Biochemist: The target is a plasmid maintenance toxin/cell growth inhibitor protein from Glomeromycetes.
Target sequence: MNKLSSRLKKGSWSLSKAPVLRSSILFPNGFPQKGEIYQINFSPSRGKEIKEIHPGLVVSNNIQNEYGHYVIVAPITSTLKRERLFELIISPSFKNGLEKRSKILLNQIRSIDKRRLAKYLGQVEPEVMFEVRKKIDLVLD
Starting antibody Fv (HC is the VH, LC the VL, each numbered sequentially): VH: QVQLQESGPGLVAPSQSLSITCTVSGFSLTLYGVNWVRQPPGKGLEWLGMINPQGLTFYNSALKSRLSISKDNSKSQVFLKMNSLHTDDTARYYCARDSQRGMDYWGQGTTVTVSS VL: DIVLTQSPASLSASVGETVTITCRASGNILGLLAWYQQKQGKSPQLLVYYASNLADGVPSRFSGSGSGTQYSLKINSLQPDDFGSYYCQHPTGQPTFGGGTKLEIK

Modelled complex:
């Protein structure tokens, strides 16, 4: 969008969607939404092996998620170690689609091209997103 | 121990409907999805569809108009229904657990023959 | 629309030999590729996930590799139990299987 800063005024904002490659099997709600968990390829494209495919939580807002080429995600890793200050323990549930007790790594949020989102796993519970927001605020304090 | 077992009709006439039940044990349908895959005699594997833990269904686009997948979490059962059968639908039908790593456990399959 | 093309469609080999099977994707699949083994008369079994990770219980003589559009399964020191069919598969878009590779004893 040209002149985006001058067009951010309420009522003058014009939004156009980023290209969305994917069928319902990738994005069951049309685009990756905040609170959704995906299997994500975090690997750099220049590595000799693909080693960083694991879950990630979409933490960016739905304006960015619908209209941008990128989403901001927090990696999720399966570990039994204690929760650190910038991490959040999450147990597998019907809703979130995780297979193991895991940690959300809120000090490792990163921008990811939507094409790296490989497979929808589920959604975190709303109370988990509340805690995620608090931890992100803490990281940025 | 994770197990899946298919149960189907064996022989079915053309134009009729096929119903197959996948009974699972050793895992919860609230944590793992289930895929359906078929294999015609002497041919390769064809993915039919899946149902995920939340109950969302996904289908092979070429077959979508004839397929229905559902489940009963409390009975640990997943159901495949296929309408308007043709002789080309003769195959061995498998259910397989869907995990983050792929289809990690498979049933032994059940053969369905579509013949007059 | 991702199409997987396996080659060769069949091959014959002797116990102790090393073989390589390939799977080519019509577009970049970012390493999201699995390999399945199907022994004659048996169900498929997961062999490799994410291009290069061995499933539990799979012997180390199996190895997967590749990136982008080109992927391979290598079997070192073939054993009698390794003969059967091999399928690549990828889970995004419409999940599809490759056409298969039949590995027969020479």
């Amino acid at each position: 969008m040209n002149k985006l800063s001058s067009r951010l005024k309420k009522g003058s904002w014009s939004l156009s969607k980023a290209p969305v490659l994917r069928s319902s099997i990738l994005f069951p709600n049309g685009f990756p939404q905040k609170g959704e968990i995906y299997q994500i390829n975090f690997s750099p494209s220049r590595g000799k092996e693909i080693k960083e495919i694991h879950p990630g939580l979409v933490v960016s807002n739905n304006i960015q998620n619908e209209y941008g080429h990128y989403v901001i995600v927090a990696p999720i890793t399966s570990t039994l170690k204690r929760e650190r200050l910038f991490e959040l323990i999450i147990s597998p549930s019907f809703k979130n689609g995780l297979e193991k007790r895991s940690k959300i790594l809120l000090n490792q949020i990163r921008s990811i091209d939507k094409r790296r989102l490989a497979k929808y796993l589920g959604q975190v519970e709303p109370e988990v997103m509340f805690e995620v927001r608090k931890k992100i605020d803490l990281v940025l304090d | 121990q994770v197990q899946l077992q298919e149960s189907g009709p064996g022989l079915v006439a053309p134009s009729q409907s096929l119903s197959i039940t996948c009974t699972v044990s050793g895992f919860s349908l609230t944590l793992y999805g289930v895929n359906w895959v078929r294999q015609p005699p002497g041919k390769g594997l064809e993915w039919l569809g899946m149902i995920n833990p939340q109950g969302l269904t996904f289908y092979n686009s070429a077959l979508k108009s004839r397929l229905s997948i559902s489940k009963d979490n409390s009975k640990s059962q997943v159901f495949l229904k296929m309408n308007s059968l043709h002789t080309d639908d003769t195959a061995r039908y498998y259910c397989a657990r869907d995990s983050q790593r792929g289809m990690d456990y498979w049933g032994q399959g059940t053969t369905v023959t579509v013949s007059s | 629309d991702i199409v997987l093309t396996q080659s060769p469609a069949s091959l014959s080999a002797s116990v102790g030999e090393t073989v390589t099977i390939t799977c080519r994707a019509s577009g970049n699949i970012l390493g999201l590729l699995a390999w399945y083994q199907q022994k004659q008369g048996k169900s498929p079994q997961l062999l490799v996930y994410y291009a290069s990770n061995l499933a539990d219980g799979v012997p180390s003589r199996f190895s997967g590799s590749g990136s982008g559009t080109q992927y391979s399964l290598k079997i070192n020191s073939l054993q009698p139990d390794d003969f059967g069919s091999y399928y690549c598969q990828h889970p995004t878009g419409q999940p599809t299987f490759g056409g298969g590779t039949k590995l027969e004893i020479k």
All structures and effects discussed here are computed, with the effects judged from modelled interfaces and not measured in any experiment. The first step is a single swap in the middle of CDR-H3, HC D98G. What does losing that acidic side chain do?

Structural biologist: Predicted affinity falls. Glycine removes the negative charge and makes the loop more flexible, which may be unhelpful. However, neither the template nor the variant has a pose reliable enough to show what Asp98 touches, so the contacts cannot explain the result. Asp98 stays.

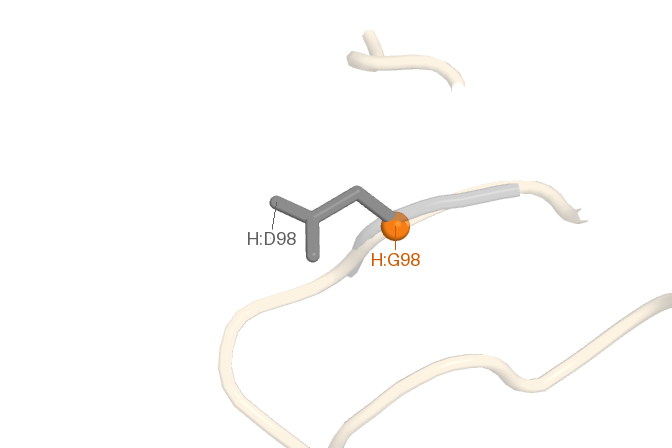
HC D98G, with the old side chain in gray and the new one in orange; no target residue is close enough to be drawn. Throughout, dashed lines are the polar contacts of just the one model drawn; the discussion ignores those that don't recur across predictions.

Biochemist: The next step makes three HC swaps together: Q54M in CDR-H2, plus S99Y and R101Y in CDR-H3. Do larger, less polar side chains help?

Structural biologist: The set is predicted to weaken binding, so the template is unchanged. It trades two polar residues and one positive charge for a methionine and two tyrosines. Without a dependable pose on either side of the change, the loss can't be assigned to any one swap or traced to a contact.

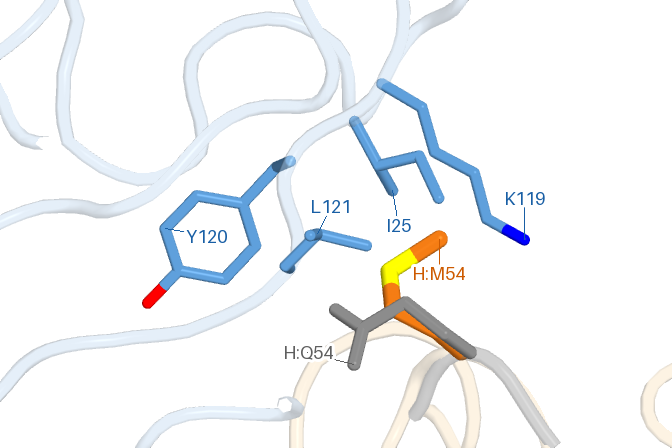
HC Q54M, shown with target residues Ile25, Lys119, Tyr120 and Leu121.

Biochemist: Now the light chain. LC L32K puts a long, positively charged side chain into CDR-L1 in place of a greasy one. How does it fare?

Structural biologist: It is predicted to be damaging, and Leu32 remains in the template. A plausible reason is that this position prefers a hydrophobic side chain to a charged one, though the uncertain poses show no contact to confirm it.

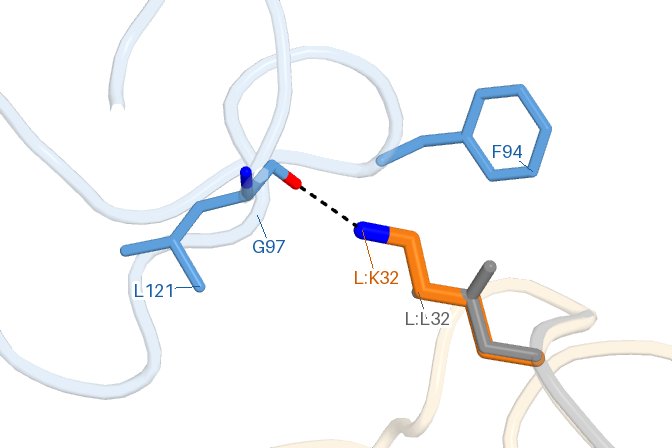
LC L32K, shown with target residues Phe94, Gly97 and Leu121.

Biochemist: The same position gets the opposite charge in LC L32E. Is the sign of the charge what matters?

Structural biologist: Apparently not: glutamate also lowers predicted affinity relative to the template. Since both charges do worse than leucine, the likelier problem is charge itself, or the loss of a greasy side chain. Again, the poses are too unsure to name a target partner.

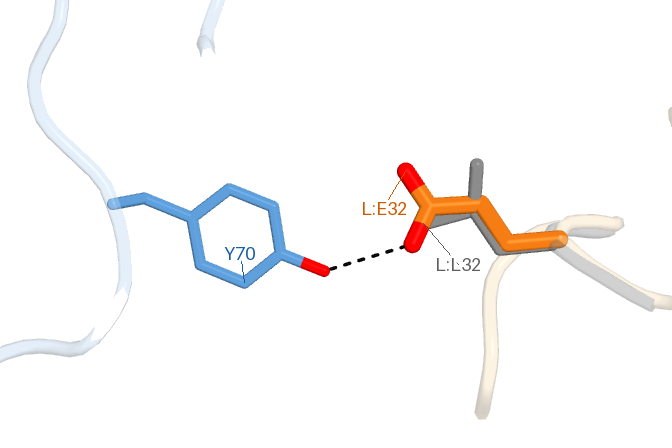
LC L32E, shown with target residue Tyr70.

Biochemist: This step combines HC L56R in CDR-H2, HC Q100N in CDR-H3 and LC L30F in CDR-L1. What happens when all three go in?

Structural biologist: Predicted affinity rises, and all three swaps enter the template. A usable pose now appears. HC Arg56 hydrogen-bonds through its side chain to the target's Pro28 backbone and to Asn29, and also rests against Pro28. HC Asn100 sits against target Gln39. LC Phe30 lies against target Arg115 and Arg116, while its backbone bonds to Asn41. New polar and aromatic contacts probably contribute, but the three swaps can't be ranked.

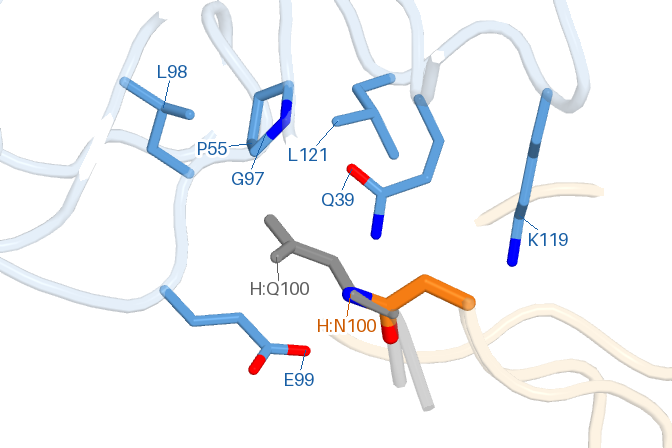
HC Q100N, shown with target residues Gln39, Pro55, Gly97, Leu98, Glu99, Lys119 and Leu121.

Biochemist: The new Asn100 is now replaced in HC N100R, alongside two CDR-L3 swaps, LC T92V and LC G93P. Is there room for improvement here?

Structural biologist: Not with this set, which is predicted to weaken binding; the template stands. In the template, HC Asn100 touches target Gln39, LC Thr92 touches Ala118, and the LC Gly93 backbone bonds to Ser23. None of the replacements has a trustworthy placement. Arginine's bulk and charge or proline's rigidity could be at fault, but the swaps are not separated.

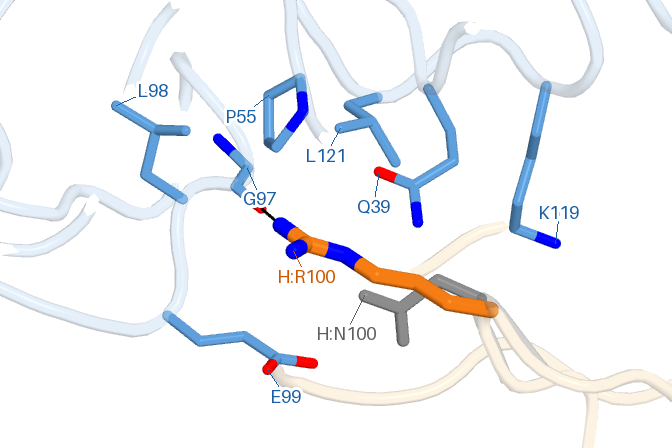
HC N100R, shown with target residues Gln39, Pro55, Gly97, Leu98, Glu99, Lys119 and Leu121.

Biochemist: Next, HC Y32H in CDR-H1 is paired with LC G93N in CDR-L3. One shrinks an aromatic side chain, and the other adds a side chain where there was none. What is the effect?

Structural biologist: The pair is predicted to strengthen binding by a large margin, and both swaps join the template. HC Tyr32 had no lasting contact, whereas His32 rests against target Glu99. LC Asn93 gives up glycine's backbone bond to Ser23, but its side chain bonds to the backbones of Leu26 and Tyr120 and lies against Lys119 and Tyr120. The binder also shifts: HC Gln54 gains contact with Lys95, while HC Trp47 loses Ile25. Asparagine's polar side chain plausibly suits those exposed backbone groups, although the gain belongs to the pair.

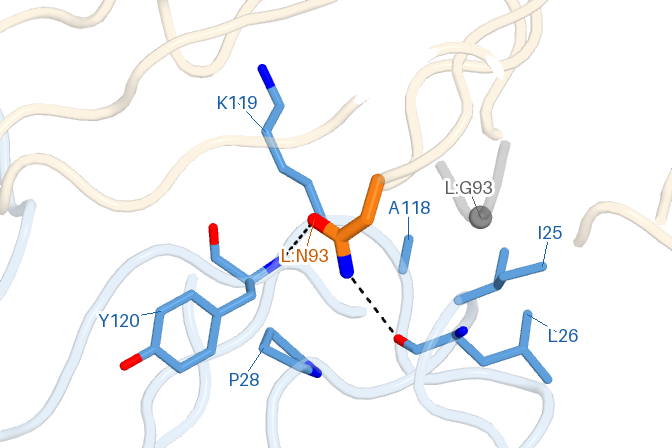
LC G93N, shown with target residues Ile25, Leu26, Pro28, Ala118, Lys119 and Tyr120.

Biochemist: HC N52D in CDR-H2 now comes with LC L32I in CDR-L1. Both are modest changes in size. Are they harmless?

Structural biologist: No, predicted affinity drops, so neither is kept. LC Ile32 still meets target Ile53 and even adds Ala118, while HC Asp52 loses Asn52's faint touch on Tyr120. Losses elsewhere may matter more: HC Arg56 no longer bonds to Asn29, HC Phe58 leaves Pro28, and LC Asn93 loses its bond to Leu26. Which swap causes them is unresolved.

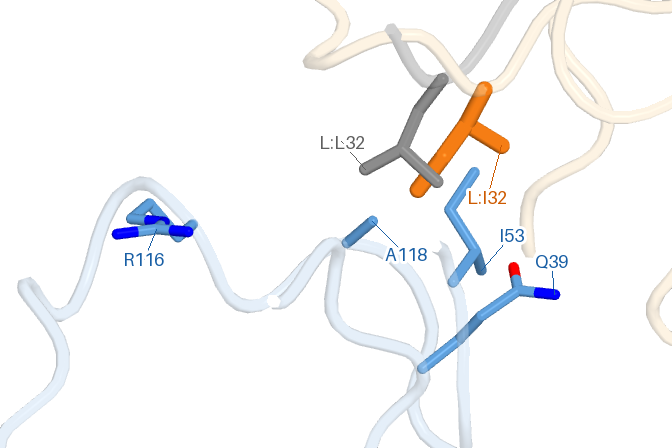
LC L32I, shown with target residues Gln39, Ile53, Arg116 and Ala118.

Biochemist: LC N93M stands alone, replacing the recent asparagine with a flexible, greasy side chain. Can it do the same job?

Structural biologist: It is predicted to be damaging, and Asn93 stays in the template. Methionine moves onto target Leu21 and Leu26, giving up the side-chain hydrogen bonds to the Leu26 and Tyr120 backbones. Contacts from HC His32 to Glu99 and HC Gln54 to Lys95 vanish too. Methionine can't replace asparagine's polar bonding, which probably explains much of the loss.

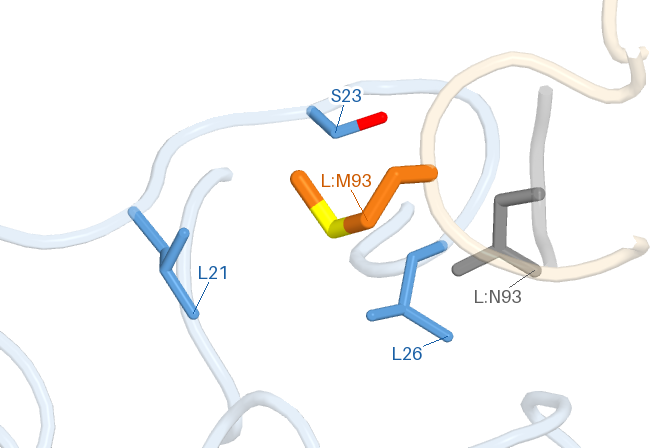
LC N93M, shown with target residues Leu21, Ser23 and Leu26.

Biochemist: This step has HC R56K and HC F58L in CDR-H2, plus LC Y50D in CDR-L2. Does the interface survive three changes?

Structural biologist: The set is predicted to be tolerated, with affinity about level with the template, so it is not carried forward. The binder settles into a different pose. HC Lys56 and Leu58 both lie against target Phe94, whereas Arg56 and Phe58 met Pro28. LC Asp50 loses Tyr50's bond to Gln39 and its contact with Ile53. The new pose may offset those losses, but this doesn't show that each swap is neutral.

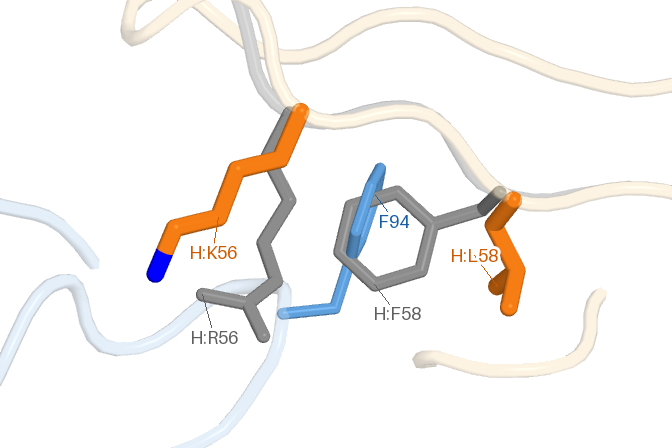
HC R56K and HC F58L, shown with target residue Phe94.

Biochemist: HC H32R places a full positive charge near target Glu99, and LC P91F adds an aromatic ring in CDR-L3. Does the charge pairing pay off?

Structural biologist: The pair is predicted to weaken binding, despite HC Arg32 forming a salt bridge with Glu99 as well as packing there. The template keeps His32 and Pro91. LC Phe91 makes only a glancing contact with Lys119, and neighboring LC Asn93 loses its packing on that lysine. The bulky phenylalanine may disturb CDR-L3, but no single swap isolates the cause.

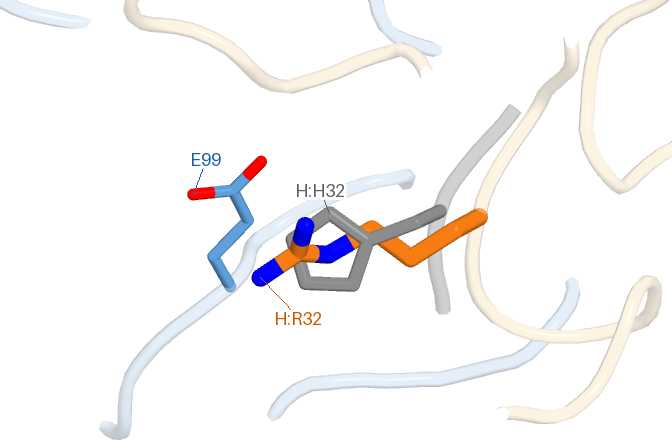
HC H32R, shown with target residue Glu99.

Biochemist: Two light-chain loops change next: LC G31Y in CDR-L1 and LC P91G in CDR-L3. Could a tyrosine reach more of the target?

Structural biologist: It does reach more, yet the pair is predicted to be severely damaging and the template is retained. LC Tyr31 bonds to the Gly47 backbone and lies against Ile50, where Gly31 only brushed Asn41 and Ile53. Meanwhile LC Gly91 has no lasting contact, HC His32 loses Glu99, and the HC Asn100 backbone loses its bonds to Gln39 and Glu99. Tyrosine's bulk may force that trade, though glycine's flexibility at 91 could also contribute.

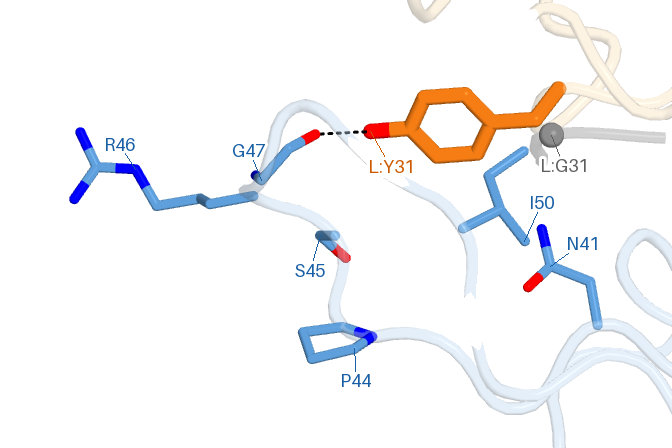
LC G31Y, shown with target residues Asn41, Pro44, Ser45, Arg46, Gly47 and Ile50.

Biochemist: HC T30E in CDR-H1 is joined by LC N93W in CDR-L3. What do an added acid and a large aromatic do?

Structural biologist: Predicted affinity falls steeply, and the template is unchanged. HC Glu30 barely reaches target Phe94, much as Thr30 did. LC Trp93 lies against Leu26 and Arg115 but loses asparagine's side-chain bonds to the Leu26 and Tyr120 backbones. The pose shifts, costing HC Gln54 its contacts with Lys95 and HC His32 its contact with Glu99. Tryptophan is probably too large to keep the asparagine arrangement, but Glu30's share is unknown.

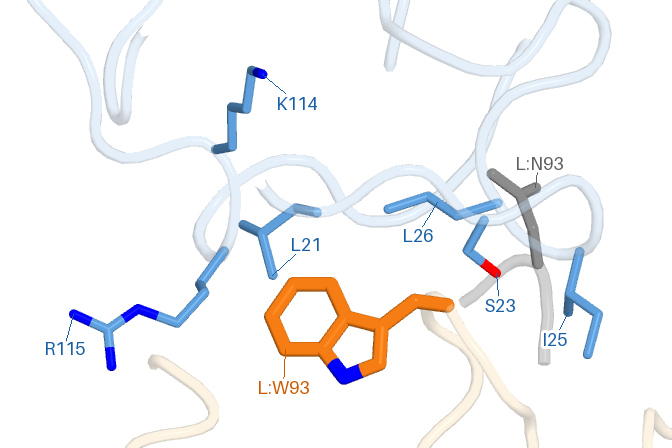
LC N93W, shown with target residues Leu21, Ser23, Ile25, Leu26, Lys114 and Arg115.

Biochemist: LC L32G removes a side chain from CDR-L1, while LC P91R adds a long, charged one to CDR-L3. How does the pair compare?

Structural biologist: It is predicted to be strongly damaging, so both original residues remain. In the template, LC Leu32 packs against target Ile53, and LC Pro91 lightly touches Gln39, Ala118 and Lys119. The variant has no reliable pose. Glycine can't supply leucine's greasy contact, and arginine may be repelled by Lys119, but the two effects are not separated.

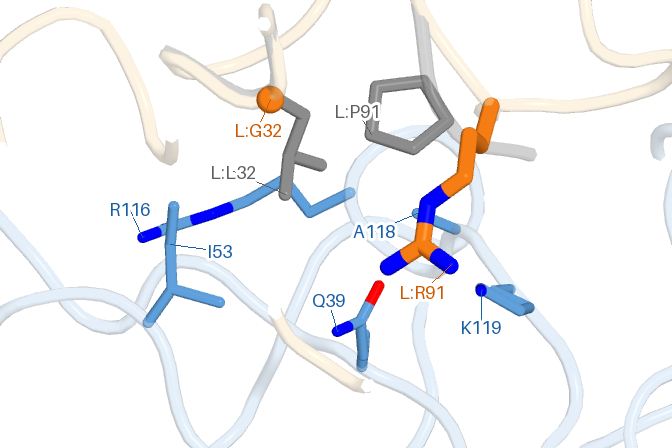
LC P91R and LC L32G, shown with target residues Gln39, Ile53, Arg116, Ala118 and Lys119.

Biochemist: We return to CDR-H3 with HC D98I alone, a greasy side chain in place of the acid. What does the clearer pose tell us?

Structural biologist: Predicted affinity falls sharply, and Asp98 stays. In the template it forms a salt bridge with target Lys119. Isoleucine has no charge to offer that lysine, which probably accounts for much of the loss. The variant itself has no dependable pose.

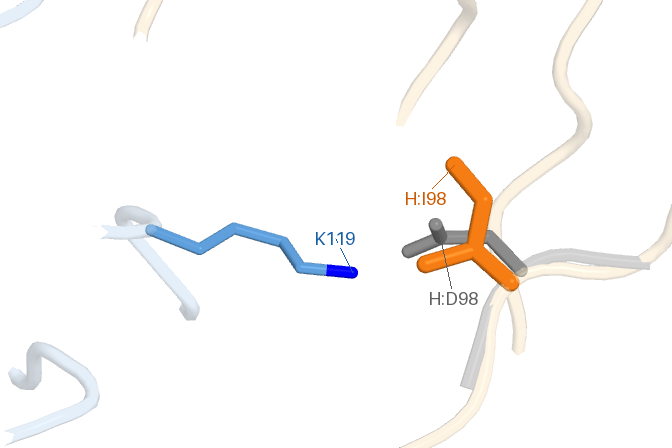
HC D98I, shown with target residue Lys119.

Biochemist: LC P95T is a single swap near the end of CDR-L3, exchanging a rigid residue for a small polar one. Does it matter?

Structural biologist: Yes, it is predicted to be advantageous, and Thr95 enters the template. Neither proline nor threonine makes a lasting target contact, and LC Asn93 even loses its bond to the Leu26 backbone. The contacts therefore don't explain the gain; a subtle change in loop shape is possible.

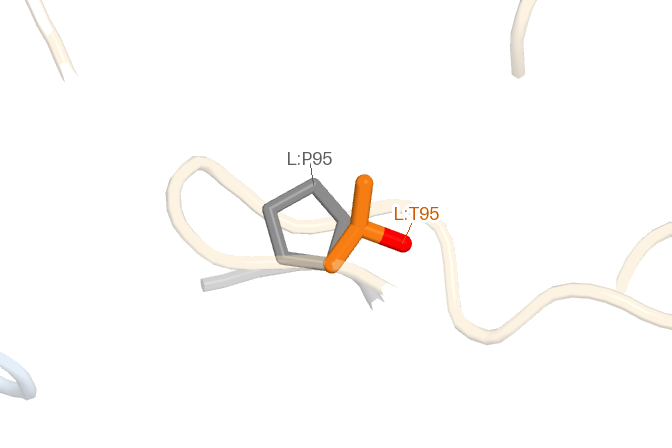
LC P95T; no target residue is close enough to be drawn.

Biochemist: Which design finishes as the overall best?

Structural biologist: The template after that last step, carrying HC Y32H + L56R + Q100N and LC L30F + G93N + P95T. Its predicted affinity is far above the start, though its modelled interface is only moderately confident.
Final design: VH: QVQLQESGPGLVAPSQSLSITCTVSGFSLTLHGVNWVRQPPGKGLEWLGMINPQGRTFYNSALKSRLSISKDNSKSQVFLKMNSLHTDDTARYYCARDSNRGMDYWGQGTTVTVSS VL: DIVLTQSPASLSASVGETVTITCRASGNIFGLLAWYQQKQGKSPQLLVYYASNLADGVPSRFSGSGSGTQYSLKINSLQPDDFGSYYCQHPTNQTTFGGGTKLEIK

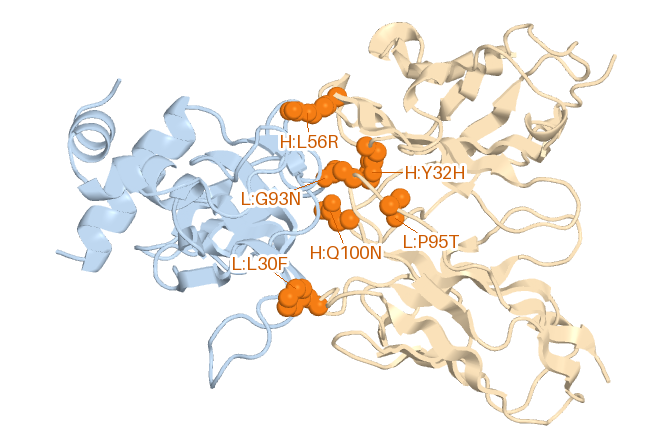
The whole final complex, with the target in pale blue, the binder in pale orange and the side chains that differ from the start as orange spheres.

Biochemist: What, then, does this target want from a binder?

Structural biologist: The predictions favor an acid at HC 98 to pair with target Lys119; glycine and isoleucine each do worse alone. They favor a compact polar residue at LC 93, where asparagine bonds to the Tyr120 backbone. Methionine alone is worse there, and proline and tryptophan fail in combinations. LC 32 calls for a greasy side chain against Ile53 and Gln39: lysine and glutamate each weaken predicted binding, while isoleucine and glycine were tested only alongside other swaps.

Support is less direct elsewhere. HC Arg56 at Pro28 and Asn29, HC Asn100 at Gln39, Glu99 and Leu121, LC Phe30 at Asn41 and Arg116, and HC His32 at Glu99 all arrived in winning combinations. HC Gln54, bonding to the backbones of Phe94, Lys95 and Leu121, also looks worth keeping. LC Pro91 is best left alone, since every set replacing it does worse.

Avoid giving up Asp98's charge, placing charge at LC 32, or putting bulk at LC 93. And don't judge a swap by its new contact alone: Arg32's salt bridge and Tyr31's added contacts both came in sets with lower predicted affinity.